The binder in this study covered a patch on a DNA-binding MarR family transcriptional regulator from Pseudomonadota. One side of the patch was a helix with both greasy and polar side chains exposed, and beside it lay a short strand and a proline-rich loop. Every structure described here was a computer prediction, and every effect on binding was inferred from those models rather than measured.

The target sequence: MSRNLEALELWRGALVASVRAASPDLSARQLALLLTVYMTPPPHTVRGLAATLAVSKPAITRALDRLGRLGFTKRKRDAEDRRNVLVQRTVKGSVFLHEFGQMVIDAGAVQGALDGARLAASRSAPASPPGAPAAAPPASEPVSAPV

The starting design, a 76-residue minibinder: DEEDLSEEEIKKLAMELIEEFEKEVEKAKKEKGVEKLSSKDMAKVMEEFIEKNPDKFSEKVLQWFLWYFNKNPNFQ

Computed backbone of the complex, before any changes:
């Protein structure tokens, strides 16, 4: 599987698992903001996150409103510089992202098992290539399941 | 002022707390007979750990603790 296709299948597998687990339906902006807060070192400010994501402060605030209602982040005025609003991690948000990370790991393990099964099948079959293995398509069609 | 620990001191304390928390997670896994805690159980173990160490978990220490938790492969 090409690196591009592997990356898309990993992302698809993780997102499907998240949907099946009834995880909150986050927009791409909300998820990017959440991951930025948790995957980069503290502290974070509303202004800094707006700059990092290249979006307006009102757009960051709306995303943080949603994440706050879910309990995934909280905001606090910075005691050391009251012009800044800090964006802080919560236990609930950390554990949620830990669970999402496990879904990514599990999706990668499934992909590795599927690749191994395809390799084993090609070694045991007569040496003829599959009829027309397509280049990684730009569409989100599933990879042909091994049979 | 004890609340004005340097950033390096805060990071070091958070890393020490992560190591202690790892032990609490492994203990909880053994008690429940599981290889991985559910998200609900992980949150419970973490909240209880934070509550029993209130003098160590300033807001800044908690922020670095949570960052280290999410970056640590040992919780997989």
């Amino acid at each position: 599987m090409s690196r591009n296709l592997e990356a898309l299948e990993l992302w698809r597998g993780a997102l499907v698992a998240s949907v099946r687990a009834a995880s909150p339906d986050l927009s791409a902006r909300q998820l990017a903001l959440l991951l930025t807060v948790y995957m980069t070192p503290p502290p974070h400010t509303v202004r800094g996150l707006a700059a990092t994501l290249a979006v307006s402060k009102p757009a960051i605030t709306r995303a943080l409103d949603r994440l706050g209602r879910l309990g995934f982040t909280k905001r606090k005025r910075d005691a050391e510089d009251r012009r800044n609003v800090l964006v802080q991690r919560t236990v609930k948000g950390s554990v949620f992202l830990h669970e999402f990370g496990q879904m990514v790991i599990d999706a990668g393990a499934v992909q590795g098992a599927l690749d191994g099964a395809r390799l084993a099948a090609s070694r045991s079959a007569p040496a003829s290539p599959p009829g027309a293995p397509a280049a990684a398509p730009p569409a989100s069609e599933p990879v042909s399941a091994p049979v | 002022d004890e609340e004005d620990l340097s950033e390096e001191e805060i990071k070091k304390l958070a890393m020490e707390l992560i190591e202690e928390f790892e032990k609490e997670v492994e203990k909880a896994k053994k008690e429940k007979g599981v290889e991985k805690l559910s998200s609900k159980d992980m949150a419970k173990v973490m909240e209880e750990f934070i509550e029993k160490n209130p003098d160590k978990f300033s807001e800044k220490v908690l922020q670095w603790f949570l960052w280290y938790f999410n970056k640590n492969p040992n919780f997989q």

The binder met the target mainly with its second and third helices, along with loop residues near each. Mutations were always made in the binder, each time on the best design so far.

The first design carried F69I. Phe69, on the binder's third helix, had rested against Ser94, Val95 and His98 of the target helix. The mutation was predicted to weaken binding sharply, and the model no longer placed the binder with any confidence. Isoleucine is hydrophobic too, but it is shorter and branches close to the backbone, so it probably could not cover the surface that the flat ring had spanned.

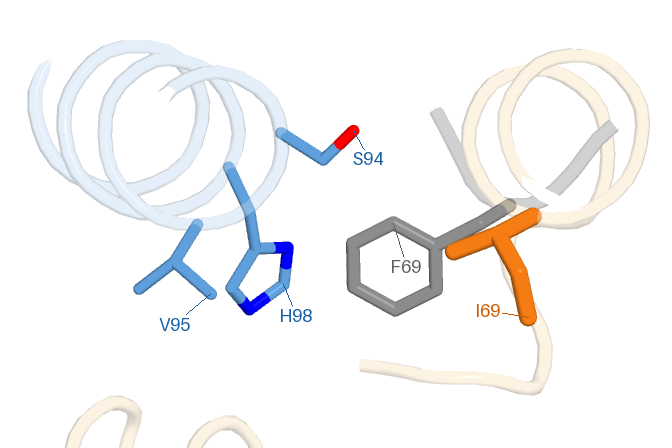
F69I beside target residues Ser94, Val95 and His98, with the old side chain in gray, the new one in orange and the target's residues in blue. The close-ups each come from a single predicted structure, whose polar contacts are dashed; the text follows the consensus of the predictions, so the two can differ.

Next came M46A, in the second helix, where the methionine had packed against the target's Val91. This was expected to hurt a great deal. Alanine only grazed Val91, and although the binder's Glu47 and Gln76 picked up contacts, Phe69 lost touch with the target's His98 and Asn70 lost its hydrogen bonds to the target's Ser94. Removing the long side chain seems to have unsettled the third helix as well.

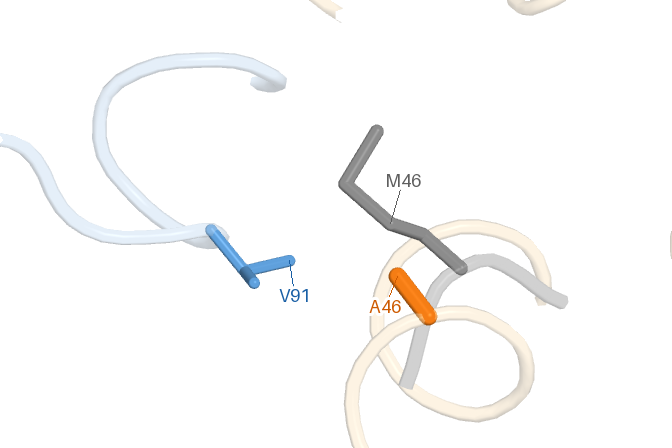
M46A next to the target's Val91.

M46W+N70Q enlarged that same neighbor of Val91 and also lengthened Asn70, a third-helix residue that had hydrogen-bonded to both the side chain and the backbone of the target's Ser94. The pair was predicted to destabilize the complex severely. Tryptophan spread across the target's Val91, Ser94 and Val95, while glutamine left Ser94 for the target's Met39, and the binder's Phe69 came off Ser94 too. Crowding by the large ring is plausible, but the two effects could not be separated.

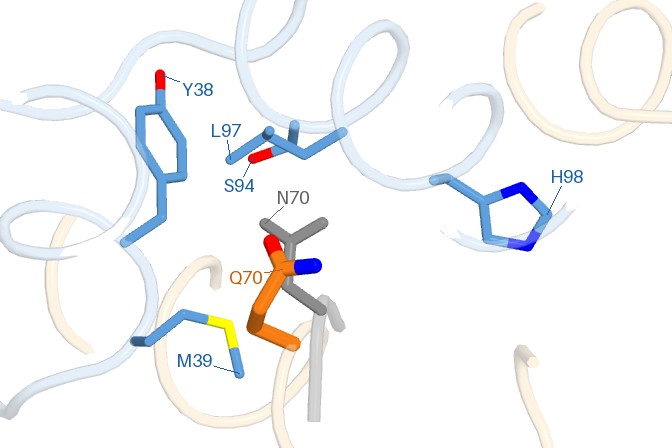
N70Q among target residues Tyr38, Met39, Ser94, Leu97 and His98.

L66M changed a leucine in the middle of the third helix that had nestled among the target's Arg89, Thr90, Val91 and Ser94. Modest as the swap looks, it was predicted to be very harmful, and no reliable bound arrangement emerged. Leucine's compact, forked end may fit this spot in a way that a slender, flexible methionine cannot.

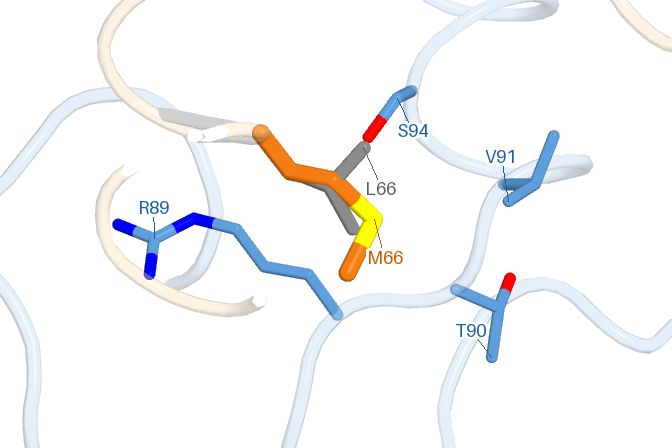
L66M with the target's Arg89, Thr90, Val91 and Ser94.

One turn earlier on that helix, Q63S shortened a glutamine that had lain against the target's Pro42, Gln88 and Arg89 and exchanged hydrogen bonds with Arg89, including one to its backbone. A large loss of binding strength was predicted. Serine still hydrogen-bonded to Arg89, but the packing was gone. Nearby, the binder's Glu59 gained a hold on Gln88, and its Lys60 lost a salt bridge to the target's Glu80. A polar group alone was apparently not enough without glutamine's reach and bulk.

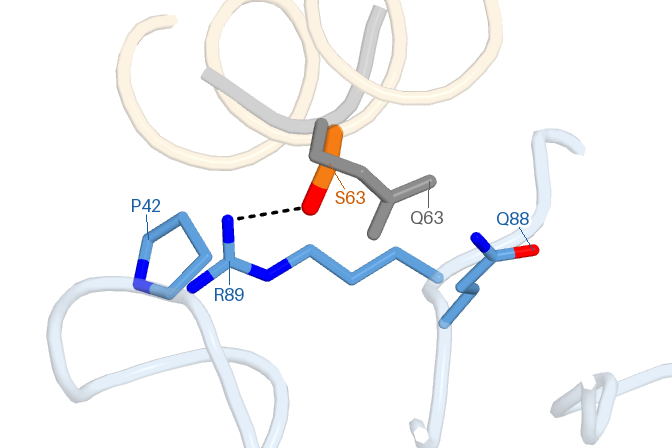
Q63S facing the target's Pro42, Gln88 and Arg89.

With M46L, the methionine lying on the target's Val91 became a hydrophobic residue of similar size. This was predicted to weaken binding, though less drastically than alanine had. Leucine still packed on Val91, so the contacts did not explain the loss. Perhaps the unbranched methionine settled more comfortably between the two proteins.

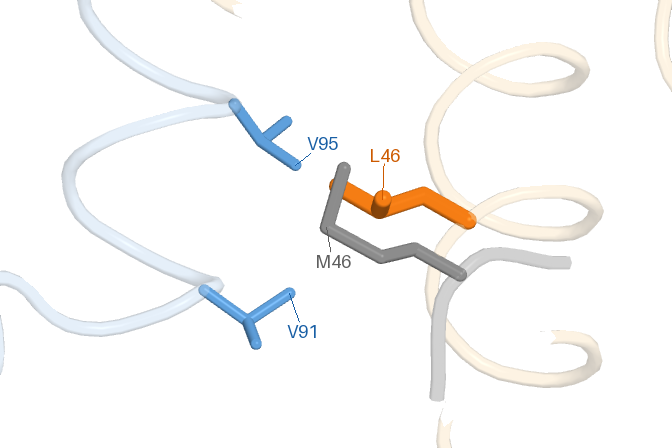
M46L near the target's Val91 and Val95.

Q63L put a nonpolar side chain in place of the glutamine that had touched the target's Pro42, Gln88 and Arg89. It was expected to hurt badly, and the binder's position on the target became uncertain. Leucine has bulk but no side-chain group that can hydrogen-bond, which would presumably leave the backbone of Arg89 short of a partner.

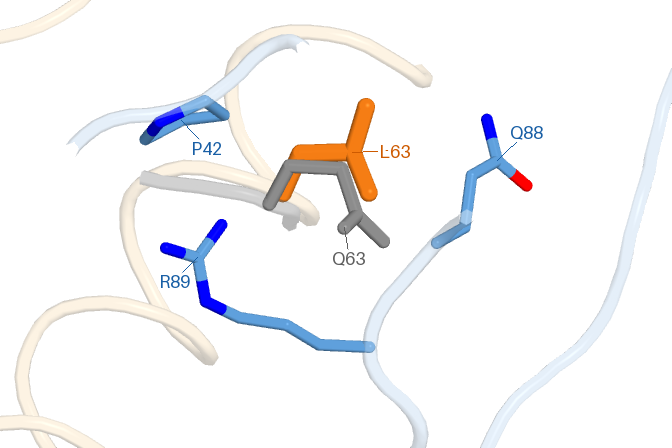
Q63L laid onto the earlier design's pose, with the target's Pro42, Gln88 and Arg89.

In M46I+N70F, the methionine on the target's Val91 became isoleucine, and the asparagine bonded to the target's Ser94 became phenylalanine. Together they were predicted to be strongly destabilizing. Isoleucine kept the Val91 contact, and the ring turned to a hydrophobic group of target residues, Tyr38, Met39 and Leu97, with no bonds to Ser94. Since leucine at position 46 had been costly by itself, the result could not simply be blamed on the phenylalanine.

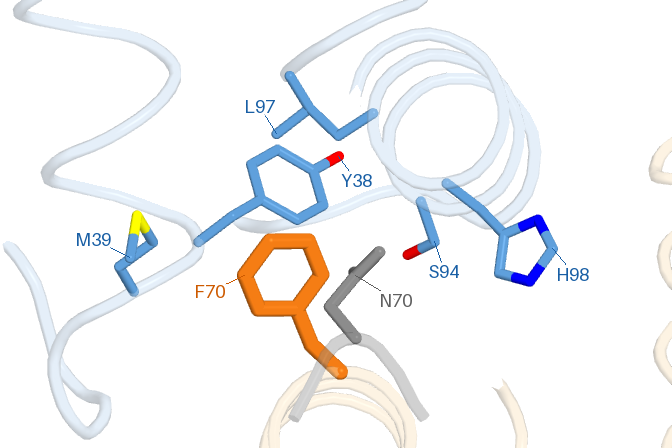
N70F among the target's Tyr38, Met39, Ser94, Leu97 and His98.

K60R+Q76L altered opposite ends of the interface. Lys60, early in the third helix, had formed the salt bridge with the target's Glu80, and the binder's last residue, Gln76, had leaned on the target's Ile105. The combination was predicted to be harmless but no real help, and it was not kept. Arginine found no lasting partner, while leucine touched His98 as well as Ile105. Either both changes mattered little, as is common at an exposed rim, or they offset each other.

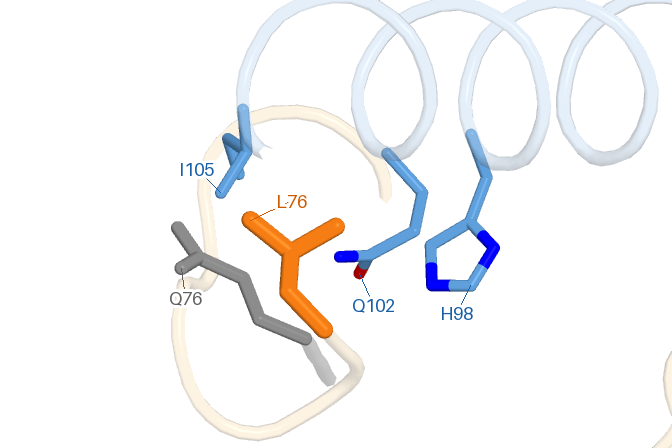
Q76L alongside the target's His98, Gln102 and Ile105.

Q63K placed a long, positively charged side chain where glutamine had packed on the target's Pro42 and Gln88 and bonded to Arg89. Binding was predicted to weaken greatly, with no trustworthy model of the complex. A positive charge may be unwelcome so near an arginine. Taken with serine and leucine, this suggested that the site needed length and a neutral, hydrogen-bonding tip in the same side chain.

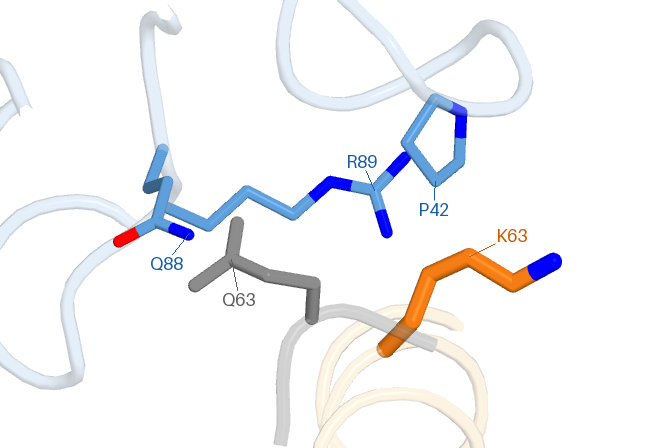
Q63K by the target's Pro42, Gln88 and Arg89.

The next design was E47A+L66Y. Glu47, on the second helix, had only brushed the target's Val91, whereas Leu66 had sat against the stretch from Arg89 to Val91 and against Ser94. These mutations were expected to hurt considerably. Alanine made no lasting contact. Tyrosine kept to the same stretch and hydrogen-bonded to the backbone of Val91, but it no longer packed on Ser94, and the binder's Asn70 lost its bond to that serine's side chain. The ring may have been too big for the space, although it was not tested alone.

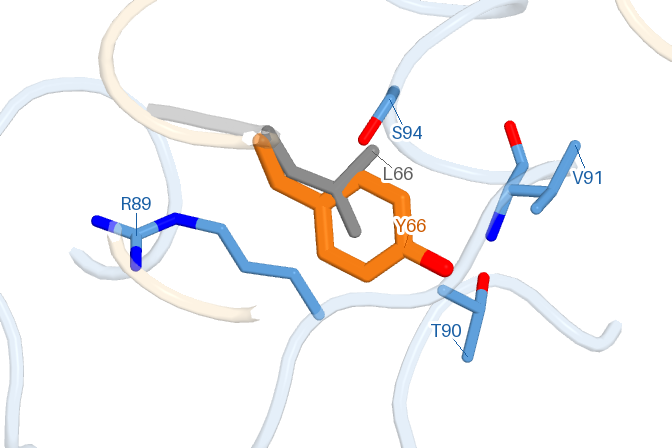
L66Y, from E47A+L66Y, with the target's Arg89, Thr90, Val91 and Ser94.

I50F+L66Y combined the same replacement of Leu66 with a phenylalanine in place of Ile50, another second-helix residue at the very edge of the target's Val91. The prediction was again for severe harm, and this time the binder could not be placed reliably. Two added rings near Val91 might have overfilled the area, but neither could be singled out.

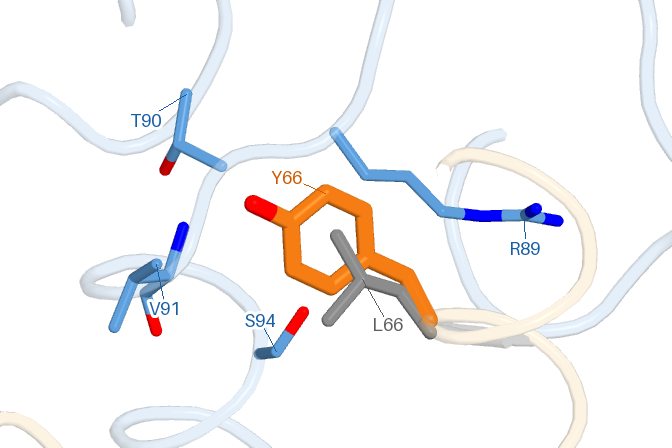
L66Y, from I50F+L66Y, with the target's Arg89, Thr90, Val91 and Ser94.

I10R+A43Q changed Ile10, on the first helix and without any regular contact with the target, and Ala43, on the second helix against the target's Val95. The pair was predicted to strengthen binding, and it replaced the starting sequence as the best design so far. Arg10 stayed clear of the target, while Gln43 kept Val95 and also reached the target's Lys92. The binder's Glu59 moved its salt bridge from the target's Lys76 to Lys74 and packed on Gln88. Glutamine's extra reach is a reasonable explanation, since it can lie along a lysine while leaving its polar tip in water. Still, Arg10 might have contributed through the binder's own fold.

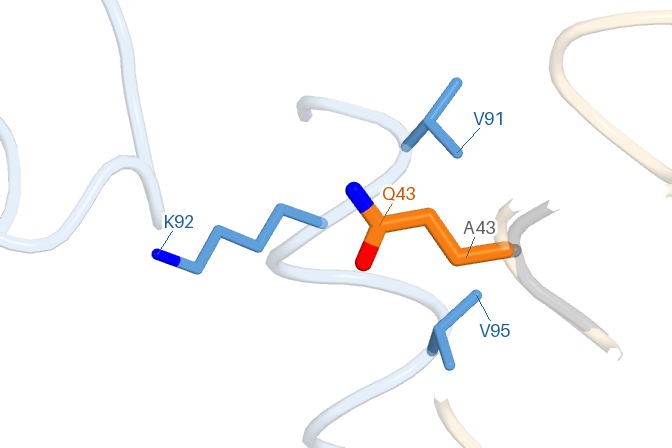
A43Q beside the target's Val91, Lys92 and Val95.

On that new background, W67Y replaced a third-helix tryptophan that had been lying on the target's Met39, Thr40, Pro41 and Arg89. It was predicted to stabilize the complex further and was carried forward with I10R+A43Q. Tyrosine held those contacts and added the target's Pro42, which tryptophan had touched in the starting design, and the binder's Glu59 returned to the target's Lys76. Aromatic rings pack well against prolines, and the smaller ring probably sat more snugly on this loop.

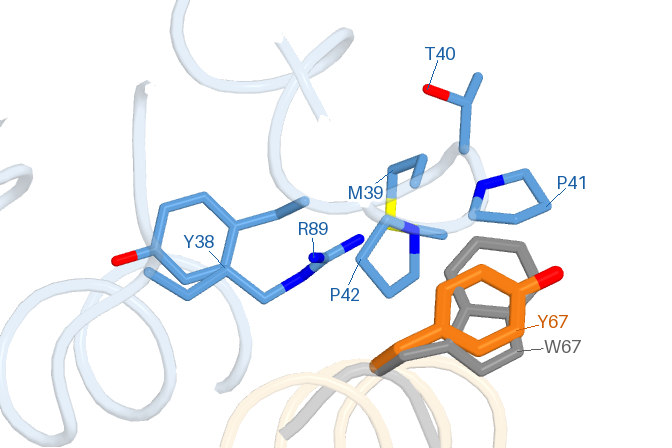
W67Y against the target's Tyr38, Met39, Thr40, Pro41, Pro42 and Arg89.

K36R+F75L involved the binder's loops. Lys36 had hydrogen-bonded to the target's Gln102, and Phe75 had bonded through its backbone to the target's His98. Predicted binding was essentially unchanged, so the best design so far stood. Arginine packed on Gln102 and formed a salt bridge with the target's Asp106, and leucine preserved the backbone bond, which needs no particular side chain. An exposed salt bridge often earns little because water competes for both charges.

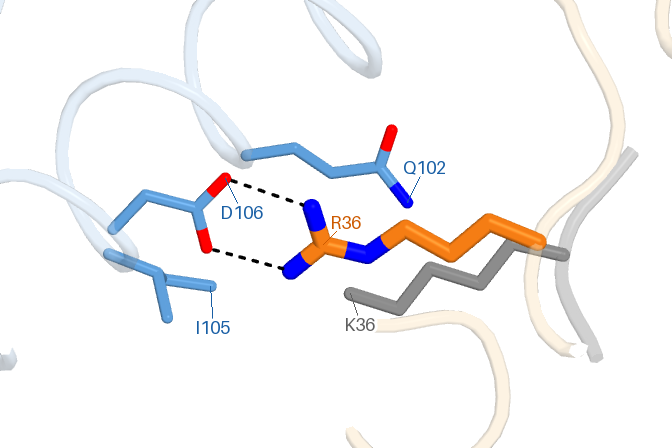
K36R, from K36R+F75L, near the target's Gln102, Ile105 and Asp106.

K36R+S39P repeated the swap next to Gln102 and added a proline at the start of the second helix, where the binder's Ser39 had hydrogen-bonded to the target's Glu99. This was expected neither to help nor to hurt, and it was set aside. Arginine again reached Asp106, and proline rested on Glu99 without the hydrogen bond. Proline is often tolerated in a helix's first turn, which may be why the pair cost nothing overall.

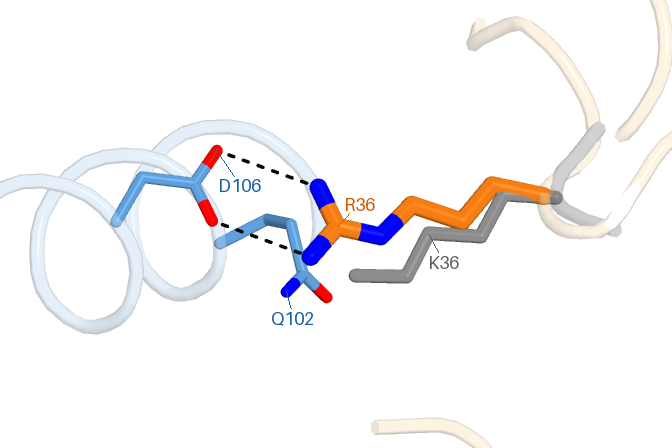
K36R, from K36R+S39P, near the target's Gln102 and Asp106.

N70D+F75H gave a negative charge to the asparagine bonded to the target's Ser94 and put histidine in place of the phenylalanine whose backbone held the target's His98. The design was predicted to be far less stable as a complex. Aspartate touched Ser94 without hydrogen-bonding, histidine had no persistent contact, and the binder's Leu66 slipped off Ser94. Aspartate cannot donate a hydrogen bond as asparagine does, and its charge would be costly to bury near hydrophobic residues, but the loss at His98 may have mattered as well.

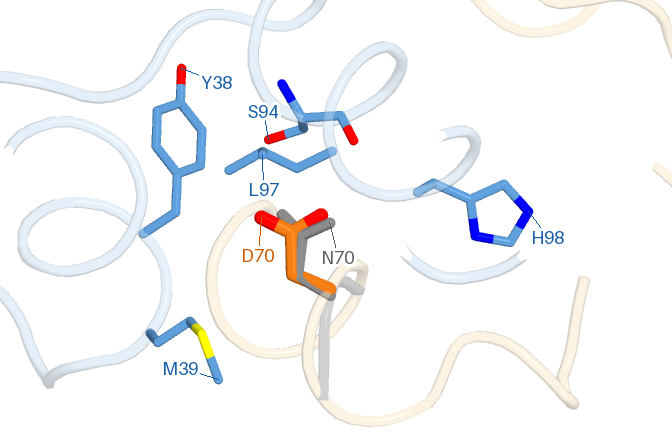
N70D among the target's Tyr38, Met39, Ser94, Leu97 and His98.

N70L, made alone, exchanged that same partner of Ser94 for a nonpolar residue of similar size. It was predicted to be harmless, though with no gain, and was not adopted. The bonds to Ser94 disappeared, as did Leu66's contact with it, while the new leucine packed on the target's Tyr38, Leu97 and His98. Hydrophobic packing apparently made up the difference. Losing the Ser94 bonds was therefore unlikely to be the whole reason that earlier designs changing position 70 had fared poorly.

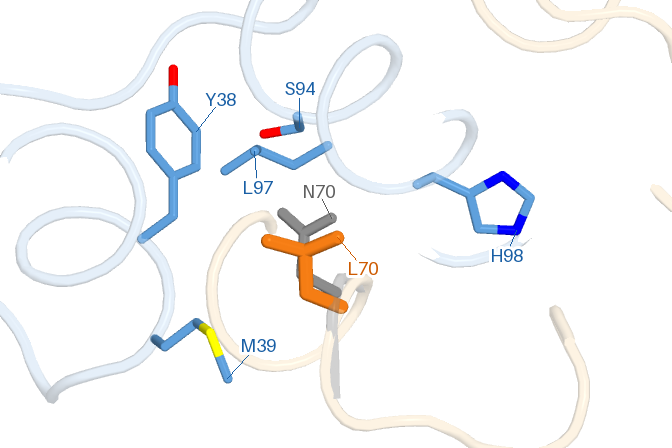
N70L among the target's Tyr38, Met39, Ser94, Leu97 and His98.

The best design overall was I10R+A43Q+W67Y, which was predicted to bind much more strongly than the starting design and had a confidently modelled interface.

Its sequence: DEEDLSEEERKKLAMELIEEFEKEVEKAKKEKGVEKLSSKDMQKVMEEFIEKNPDKFSEKVLQWFLYYFNKNPNFQ

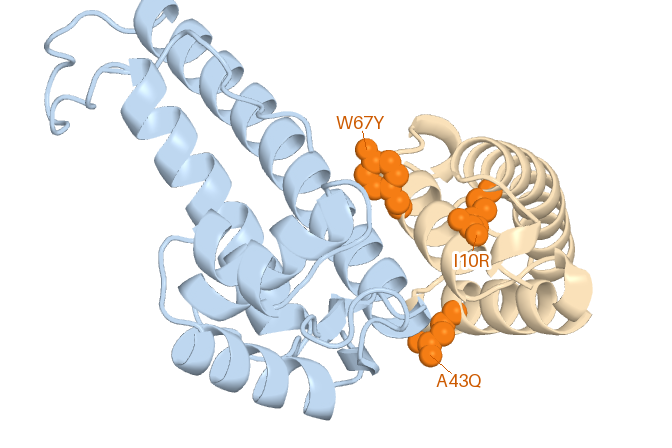
The final complex, with the target in pale blue, the binder in pale orange and the side chains that differ from the start as orange spheres.

For this target, the predictions favored a closely fitted core around its residues Arg89 to His98. On the binder, that meant a long, neutral, hydrogen-bonding glutamine at 63 for Arg89, a compact leucine at 66 between Arg89 and Ser94, an aromatic ring at 69 against Ser94 and His98, and a flexible methionine at 46 over Val91. Tyrosine was preferred to tryptophan at 67, on the proline-rich loop. Glutamine at 43, reaching Lys92 and Val95, was also favored, though only ever tested together with Arg10.

The models allowed more freedom at binder position 70, where either asparagine bonding to Ser94 or leucine packing nearby served. Rim positions 36, 39, 60, 75 and 76 accepted certain paired swaps without benefit, even when a new salt bridge formed. The predictions argued against shrinking or branching position 46, making 63 short, greasy or positive, and trading Leu66 for methionine or Phe69 for isoleucine. They also disfavored the combinations that added large rings near Val91 or put aspartate at 70 with histidine at 75. In the core, being hydrophobic was not enough, and shape appeared to matter just as much.